A binder at this site has to cover exposed nonpolar side chains while accommodating the arginines and glutamates around them. The target is a PRC-barrel domain-containing protein from Bacillales, possibly just one domain of it, and the binder is a helical minibinder of 74 residues. All structures and binding changes here are computed predictions, with no measurement to confirm them.

Target: MRSSQDVLGLPIVAVSSGKQLGIVRDLLFDDRQRLFGLLVESKSWIKRRRYIPREHIVSFGPDAVTVDSEDAVETLEETYDEVVGVCSGKHKLKGLPVLTVTGSELGRLENVYFLEEMGTLIGYELTDGFLTDLKEGRKTLHPAERLTWGDDALIVPGDVTPESTPVSDRK

Starting binder: PSPEERRLLRELAGYEAEARPYDIEQFRLFVLKQKALGRGDAVGAARFQRQLSEVQAQYKVVVAKMLAVERRLQ

Predicted structure:
């Protein structure tokens, strides 16, 4: 199990050569809310977005993401407008308000958790602001049903009670 | 999709449903572990990690089935 915050900014290394292919810029999720791939940080003069498809990822290590070969880097085609980034893109998940079906705001999305084997998104971590989070911890959601990913909000199905987790000294 | 592809997609959805209790349990145990670490309870955190590893082993059995179906969908 990994979180998006722990994977963002990691170097991407090919196991076939030991060569660094780039840095994780974002995590991209598909319409089934599974990890589609990793967006690779690009230099300002590179027009096409580059990514690592999930199937080429060997491991989400603590210090690097390992991939099978140098050829694991692909171009993200324009038809991939249906993928959703955590921290980048038009409809990024981070910072969206998380609302109940009755219109109550539980917090704003800060971090997501996923299972490495299938890329299954299984948890949402919410923030109520730095000082509130430090005092009371952050709220986490793991609903039995998936959240609705809207353009302007994440909608929680049914009655889900968030759990508080400590913010300080997370490894 | 072809009739074969529709059958494989239903099979995959069945394995996803089989995996759901393990998805939920893994995150529940992870949160309990993080809470134990946050209060300095290293013994409690280690116990939750062992339980998490047991659930992960069960989850991986279902994952192997899902990967086999996905391979046939290619």
């Amino acid at each position: 199990m990994r979180s998006s915050q722990d994977v963002l900014g990691l170097p991407i290394v090919a196991v076939s050569s030991g060569k660094q292919l780039g840095i994780v810029r974002d995590l991209l999720f598909d319409d089934r809310q599974r990890l589609f791939g990793l967006l690779v940080e690009s230099k300002s003069w590179i027009k096409r977005r580059r990514y690592i498809p999930r199937e080429h990822i060997v491991s989400f290590g603590p210090d690097a993401v390992t991939v099978d070969s140098e050829d694991a880097v692909e171009t993200l085609e324009e038809t991939y407008d249906e993928v959703v980034g955590v921290c980048s893109g038009k409809h990024k998940l981070k910072g969206l308000p998380v609302l109940t079906v009755t219109g109550s705001e539980l917090g704003r999305l800060e971090n997501v958790y996923f299972l490495e084997e299938m890329g299954t998104l299984i948890g949402y971590e919410l923030t109520d602001g730095f000082l509130t989070d430090l005092k009371e911890g952050r709220k986490t959601l793991h609903p039995a049903e998936r959240l609705t990913w809207g353009d302007d909000a994440l909608i929680v199905p049914g009655d889900v009670t968030p759990e508080s987790t400590p913010v300080s000294d997370r490894k | 999709p072809s009739p074969e592809e529709r059958r494989l997609l239903r099979e995959l959805a069945g394995y996803e449903a089989e995996a759901r209790p393990y998805d939920i349990e893994q995150f529940r145990l992870f949160v309990l572990k993080q809470k134990a670490l946050g209060r300095g309870d290293a013994v409690g955190a280690a116990r939750f990690q062992r339980q998490l590893s047991e659930v992960q082993a069960q989850y991986k059995v279902v994952v192997a089935k899902m990967l086999a179906v996905e391979r046939r969908l290619q």

Each step is compared with the baseline, the best design up to that point.

## Step 1: Arg20 and Lys35

Under aspartate in place of Arg20 and tyrosine in place of Lys35, predicted affinity goes down sharply. In the baseline's first helix, Arg20 grazes target Ala144 and Lys35 forms a salt bridge with target Glu163. The variant cannot be placed reliably, so its contacts are unknown. Tyrosine cannot supply the bridge's positive charge, but the charge reversal at position 20 may matter too.

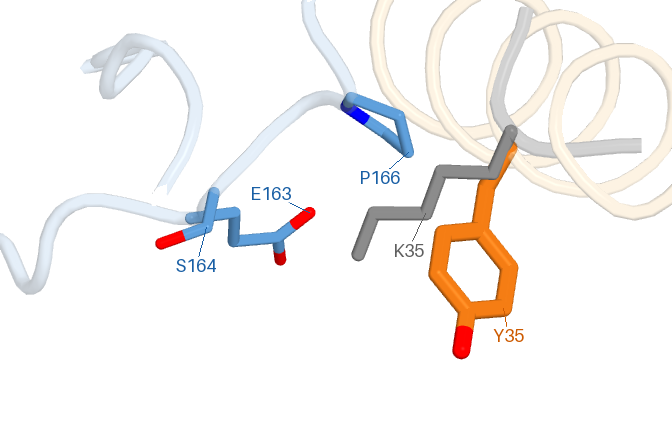
Tyrosine in place of Lys35 with target Glu163, Ser164 and Pro166, showing the old side chain in gray, the new in orange and the target's residues in blue. The close-ups each come from a single predicted structure, whose polar contacts are dashed; the text goes by what most predictions agree on, which may be fewer bonds.

## Step 2: Glu16 and Glu70

Following glutamine in place of Glu16 and tyrosine in place of Glu70, the modelled complex shows impaired binding. Glu16, in the first helix, forms salt bridges with target Arg32 and Arg34, and Glu70, in the second, with Arg34 and Arg54. Gln16 only brushes Arg34, while Tyr70 hydrogen-bonds to it and rests against target Met118. These neutral contacts seem a poor exchange for two acids facing an arginine cluster.

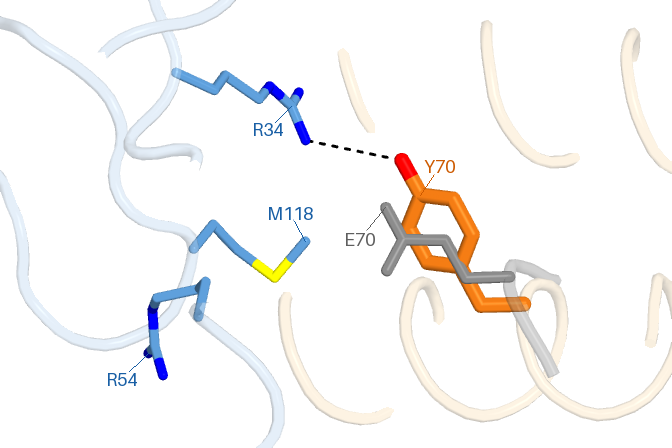
Tyrosine in place of Glu70, with target Arg34, Arg54 and Met118.

## Step 3: Leu12 and Phe30

With tyrosine in place of Leu12 and glutamine in place of Phe30, predicted binding comes out far weaker than for the baseline. Both positions are in the first helix, where Leu12 hardly reaches target Arg32 and Phe30 lies against target Met1 and Tyr113. No dependable complex emerges. Replacing a ring that covers nonpolar surface with a polar amide is the more plausible cause, though it is not isolated.

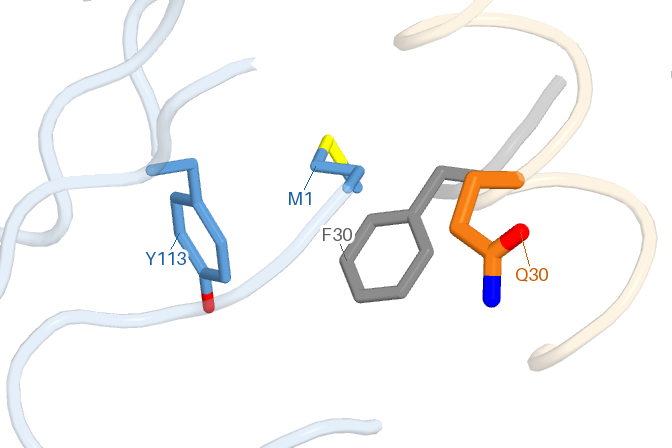
Glutamine in place of Phe30, with target Met1 and Tyr113.

## Step 4: Leu12 and Phe30 again

For alanine in place of Leu12 and serine in place of Phe30, the interface is likely much worse than the baseline's. Again the binder's placement is uncertain. Serine is too small and polar to cover target Met1 and Tyr113 as phenylalanine does. Large and small replacements for Leu12 accompany the same outcome, which points toward Phe30 without proving the case.

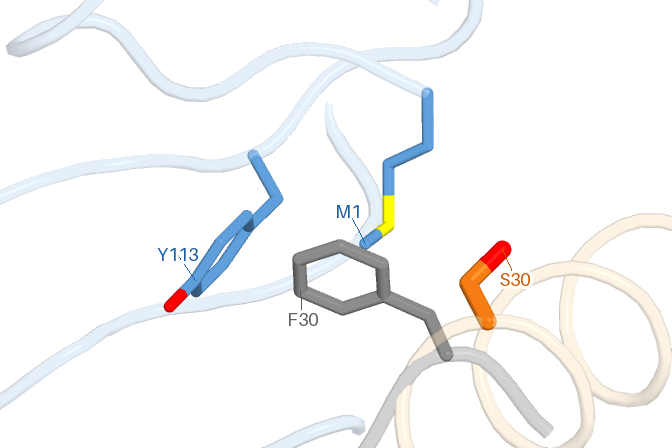
Serine in place of Phe30, with target Met1 and Tyr113.

## Step 5: Phe27 and Val31

Leucine in place of Phe27, with threonine in place of Val31, likely makes a looser binder. From the first helix, Phe27 touches target Met1, Tyr113, Ile122, Gly123, Thr140 and His142. Leucine loses Gly123 and Thr140, suggesting that it fills this space less completely. Position 31 may contribute, although it only trades faint contacts with target Thr140, Glu163 and Thr165 for one with His142.

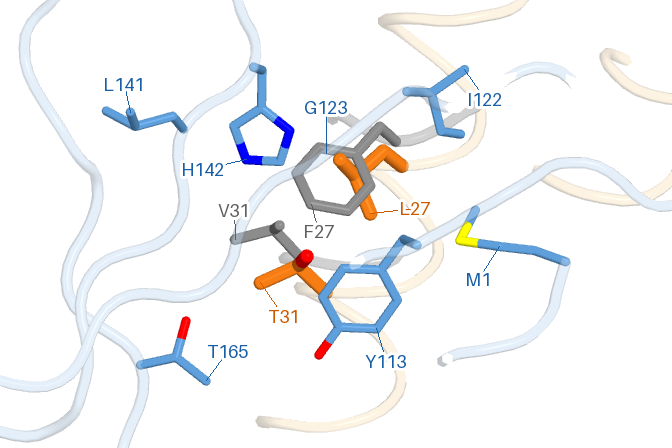
Leucine in place of Phe27 and threonine in place of Val31, with target residues including Met1, Tyr113, Ile122, Gly123 and His142.

## Step 6: Val63

Under alanine in place of Val63, predicted affinity goes up. In the second helix, valine meets the target loop at Glu117 and Met118, whereas alanine touches only Glu117. A lost contact does not itself explain a gain. Alanine may let the helix settle more comfortably against the loop, and it generally favors helices more than β-branched valine does. Ala63 enters the baseline.

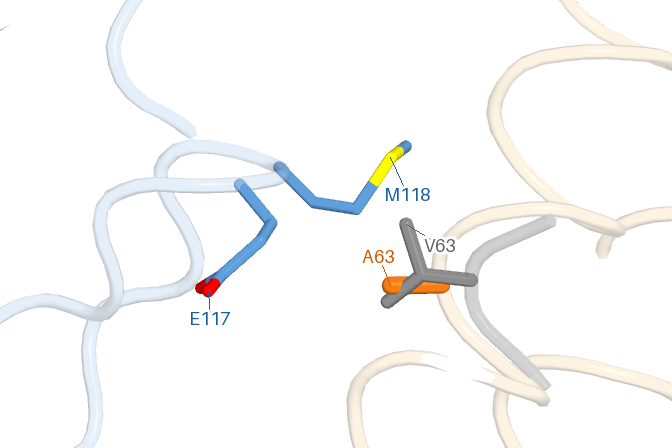
Alanine in place of Val63, with target Glu117 and Met118.

## Step 7: Asp23 and Leu67

Following glutamate in place of Asp23 and glutamine in place of Leu67, the modelled complex shows improved binding. In the first helix, Asp23 touches target Ile122, while the longer Glu23 lies against Leu115 and Thr120 and hydrogen-bonds to Thr120. In the second, Gln67 keeps leucine's contact with target Met118 and adds a hydrogen bond to the Glu117 backbone. Either new bond could explain the gain, which comes despite binder Val31 losing contact with target Thr165. Both substitutions are carried forward.

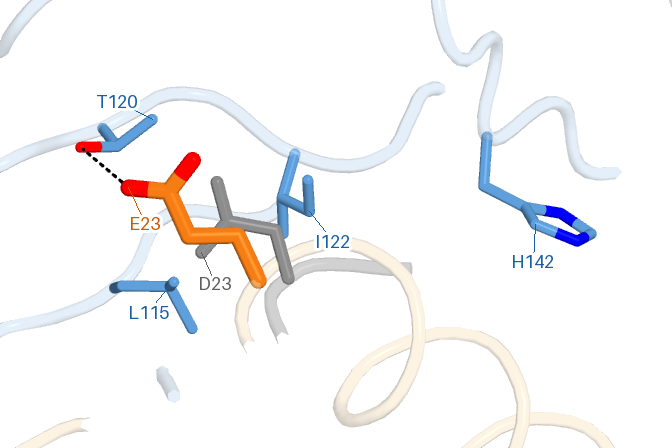
Glutamate in place of Asp23, with target Leu115, Thr120, Ile122 and His142.

## Step 8: Gln34

With methionine in place of Gln34, predicted binding comes out about equal to the baseline's. Glutamine, in the first helix, skims target Pro166, while methionine rests against Thr165. This contact near the target's C-terminal tail appears to add little, and Gln34 stays.

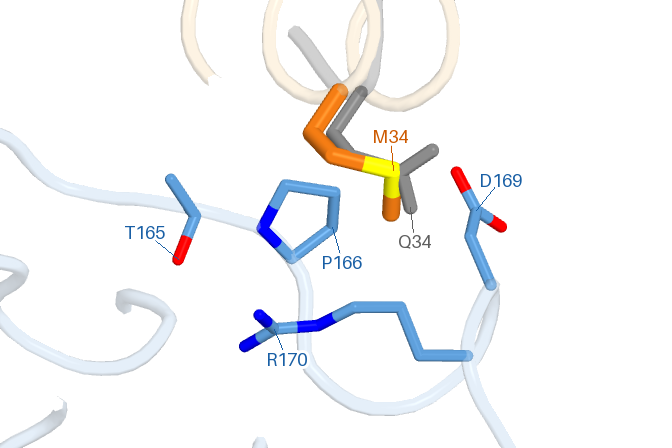
Methionine in place of Gln34, with target Thr165, Pro166, Asp169 and Arg170.

## Step 9: Tyr59 and Ala63

For phenylalanine in place of Tyr59 and glycine in place of Ala63, the interface is likely far worse than the baseline's. Tyr59, in the second helix, contacts target Leu115 and Glu117, while Phe59 contacts Glu117 and Met118. Gly63 gives up alanine's contact with Glu117 and only grazes Met118. Binder Gln67 also loses its hydrogen bond, and Glu70 its contact with Met118. These losses suggest a disturbed helix, whether from glycine's flexibility, the missing hydroxyl or both.

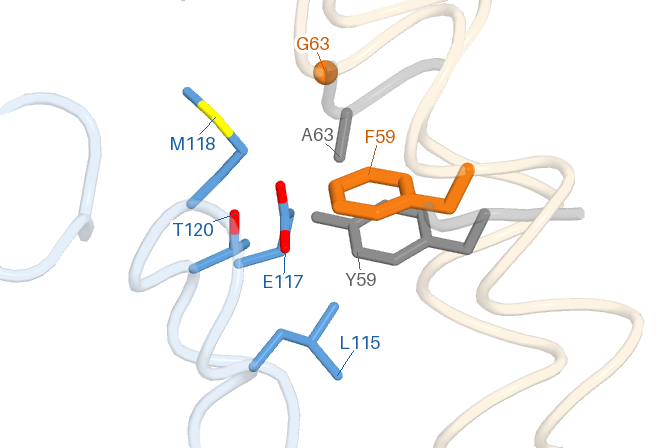
Phenylalanine in place of Tyr59 and glycine in place of Ala63, with target Leu115, Glu117, Met118 and Thr120.

## Step 10: Leu37

Isoleucine in place of Leu37 likely makes the binder neither tighter nor looser. Neither side chain keeps a lasting contact with the target from this part of the first helix, so exchanging isomers presumably leaves the interface alone. The baseline keeps leucine.

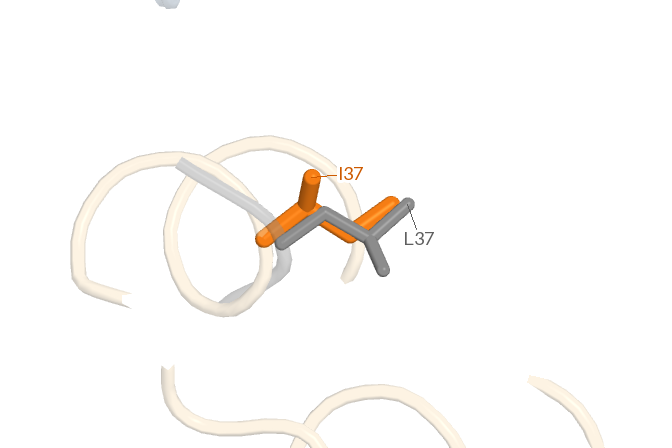
Isoleucine in place of Leu37, with no target residue close enough to be drawn.

## Step 11: Glu23 and Val31

Under glutamine in place of Glu23 and leucine in place of Val31, predicted affinity goes down. Gln23 still touches target Leu115 but loses Thr120, hydrogen bond included. Position 31 shifts its contact from target Glu163 to Thr140. A carboxylate is a stronger hydrogen-bond acceptor than an amide, which may explain the loss, though the bulkier leucine could share responsibility.

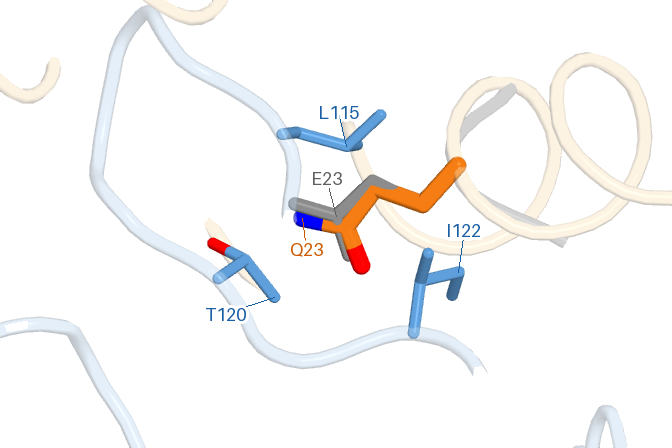
Glutamine in place of Glu23, with target Leu115, Thr120 and Ile122.

## Step 12: Lys60 and Glu70

Following aspartate in place of Lys60 and tryptophan in place of Glu70, the modelled complex shows impaired binding. Lys60, in the second helix, lies against target Glu117, so aspartate brings like charges together. Trp70 spreads across target Arg54, Glu55 and Met118 but cannot keep glutamate's salt bridge with Arg54. Both substitutions worsen the charge match, and the ring's added contact apparently does not compensate.

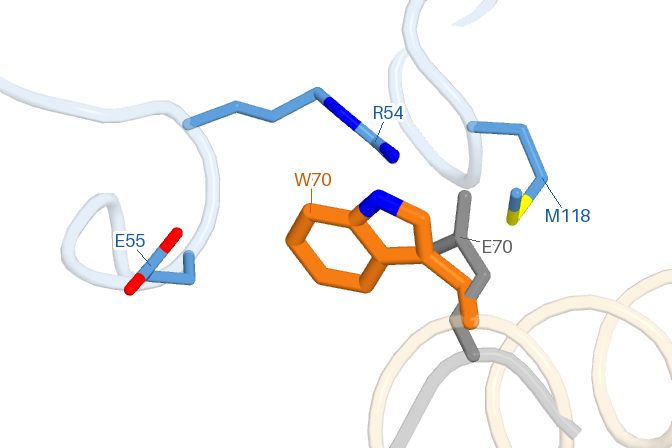
Tryptophan in place of Glu70, with target Arg54, Glu55 and Met118.

## Step 13: Glu16 and Leu37

With threonine in place of Glu16 and threonine in place of Leu37, predicted binding comes out about equal to the baseline's. Thr16 gives up the salt bridge with target Arg34 and scarcely touches it, while position 37 remains off the interface. That bridge therefore seems dispensable, hinting that position 70 mattered more in step 2. Neither substitution is kept.

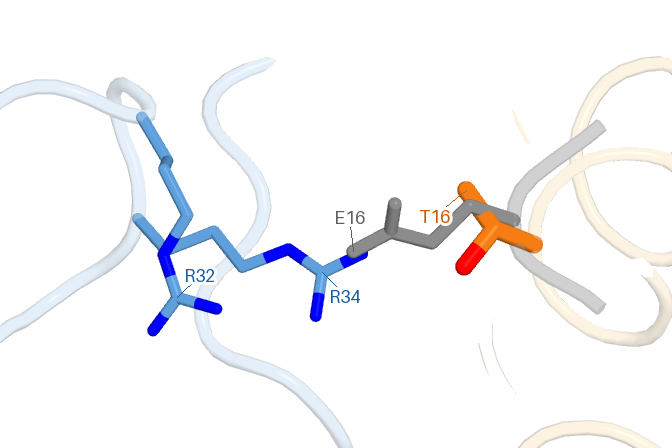
Threonine in place of Glu16, with target Arg32 and Arg34.

## Step 14: Leu37 and Ala42

For isoleucine in place of Leu37 and proline in place of Ala42, the interface is likely on a par with the baseline's. Neither position holds a consistent target contact before or after. Proline often breaks helices but may be tolerated here near the start of the second. The baseline is unchanged.

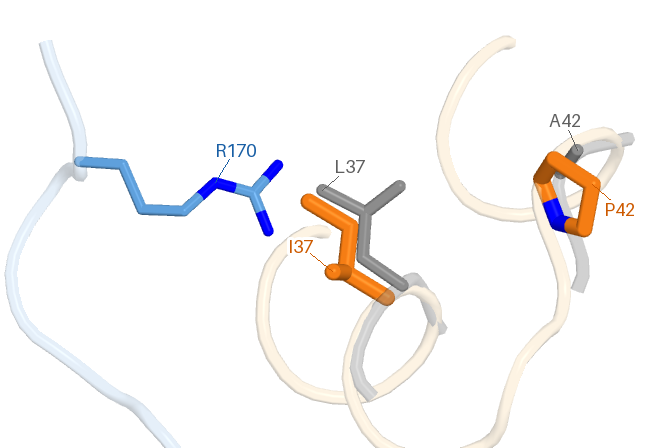
Isoleucine in place of Leu37 and proline in place of Ala42, with target Arg170.

## Step 15: Arg20 and Ala63

Tyrosine in place of Arg20, with isoleucine in place of Ala63, likely makes a much looser binder. Arg20 in this baseline hydrogen-bonds to the backbone of target Pro143 and Ala144, and tyrosine keeps only the bond to Ala144. Ile63 touches target Glu117 and Met118, as valine did, while binder Glu70 loses both its Arg54 salt bridge and its Met118 contact. Branched bulk at position 63 may push the helix out of place, consistent with step 6, though the lost arginine could also contribute.

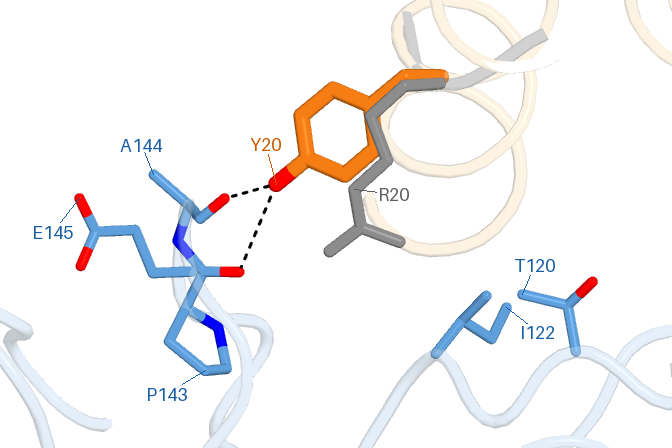
Tyrosine in place of Arg20, with target Thr120, Ile122, Pro143, Ala144 and Glu145.

## Step 16: Met66

Under phenylalanine in place of Met66, predicted affinity holds steady. The ring keeps methionine's contact with target Met118 from the second helix and also reaches Arg34. Binder Ala19, Tyr59 and Ala63 gain contact with Met118 as Gln67 and Glu70 lose it. The packing seems to be redistributed without net benefit, and Met66 stays.

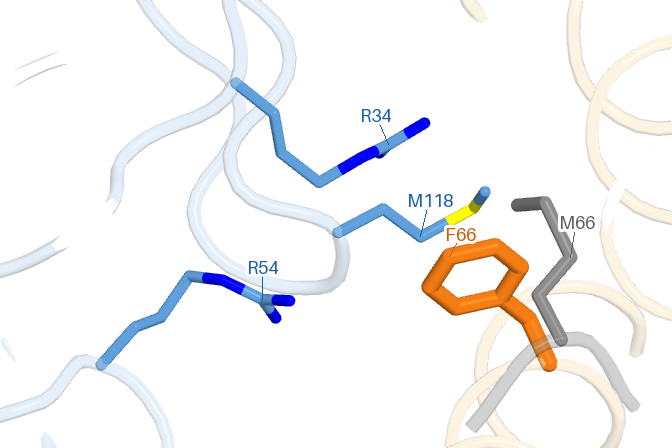
Phenylalanine in place of Met66, with target Arg34, Arg54 and Met118.

## The design and the site

The best design comes from step 7 and carries glutamate in place of Asp23, alanine in place of Val63 and glutamine in place of Leu67. It is predicted to bind far better than the start, with a confidently modelled interface.

Final binder: PSPEERRLLRELAGYEAEARPYEIEQFRLFVLKQKALGRGDAVGAARFQRQLSEVQAQYKVVAAKMQAVERRLQ

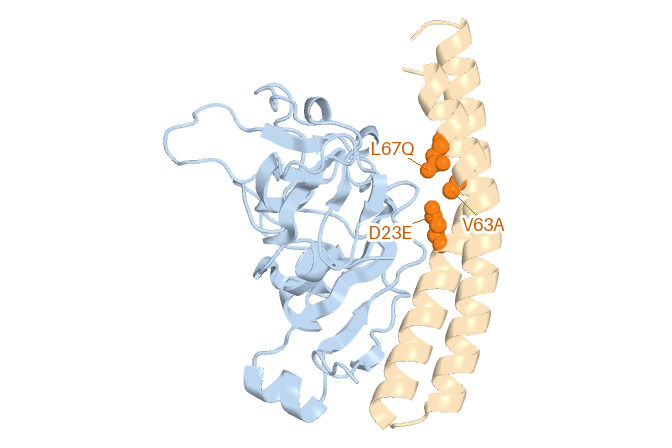
The whole final complex, with the target in pale blue, the binder in pale orange and the side chains that differ from the start as orange spheres.

On the first helix, the predictions favor aromatic rings at binder positions 27 and 30, covering the target patch around Met1 and Tyr113. Around them, they favor Glu23 reaching target Thr120, Arg20 bonding to the Pro143 and Ala144 backbone, and Lys35 pairing with Glu163.

On the second helix, they favor alanine at 63 against the target's Glu117–Met118 loop, flanked by Tyr59, Lys60 and a hydrogen-bonding Gln67, with Glu70 paired to target Arg54. Binder positions 16, 34, 37, 42 and 66 appear more forgiving.

The changes to avoid are polar residues at 30, a smaller side chain at 27, glycine or β-branched residues at 63, an acid beside target Glu117, and aromatic rings that displace salt bridges. Only the advantage of alanine over valine at 63 comes from a lone substitution, so the other preferences are inferences from pairs.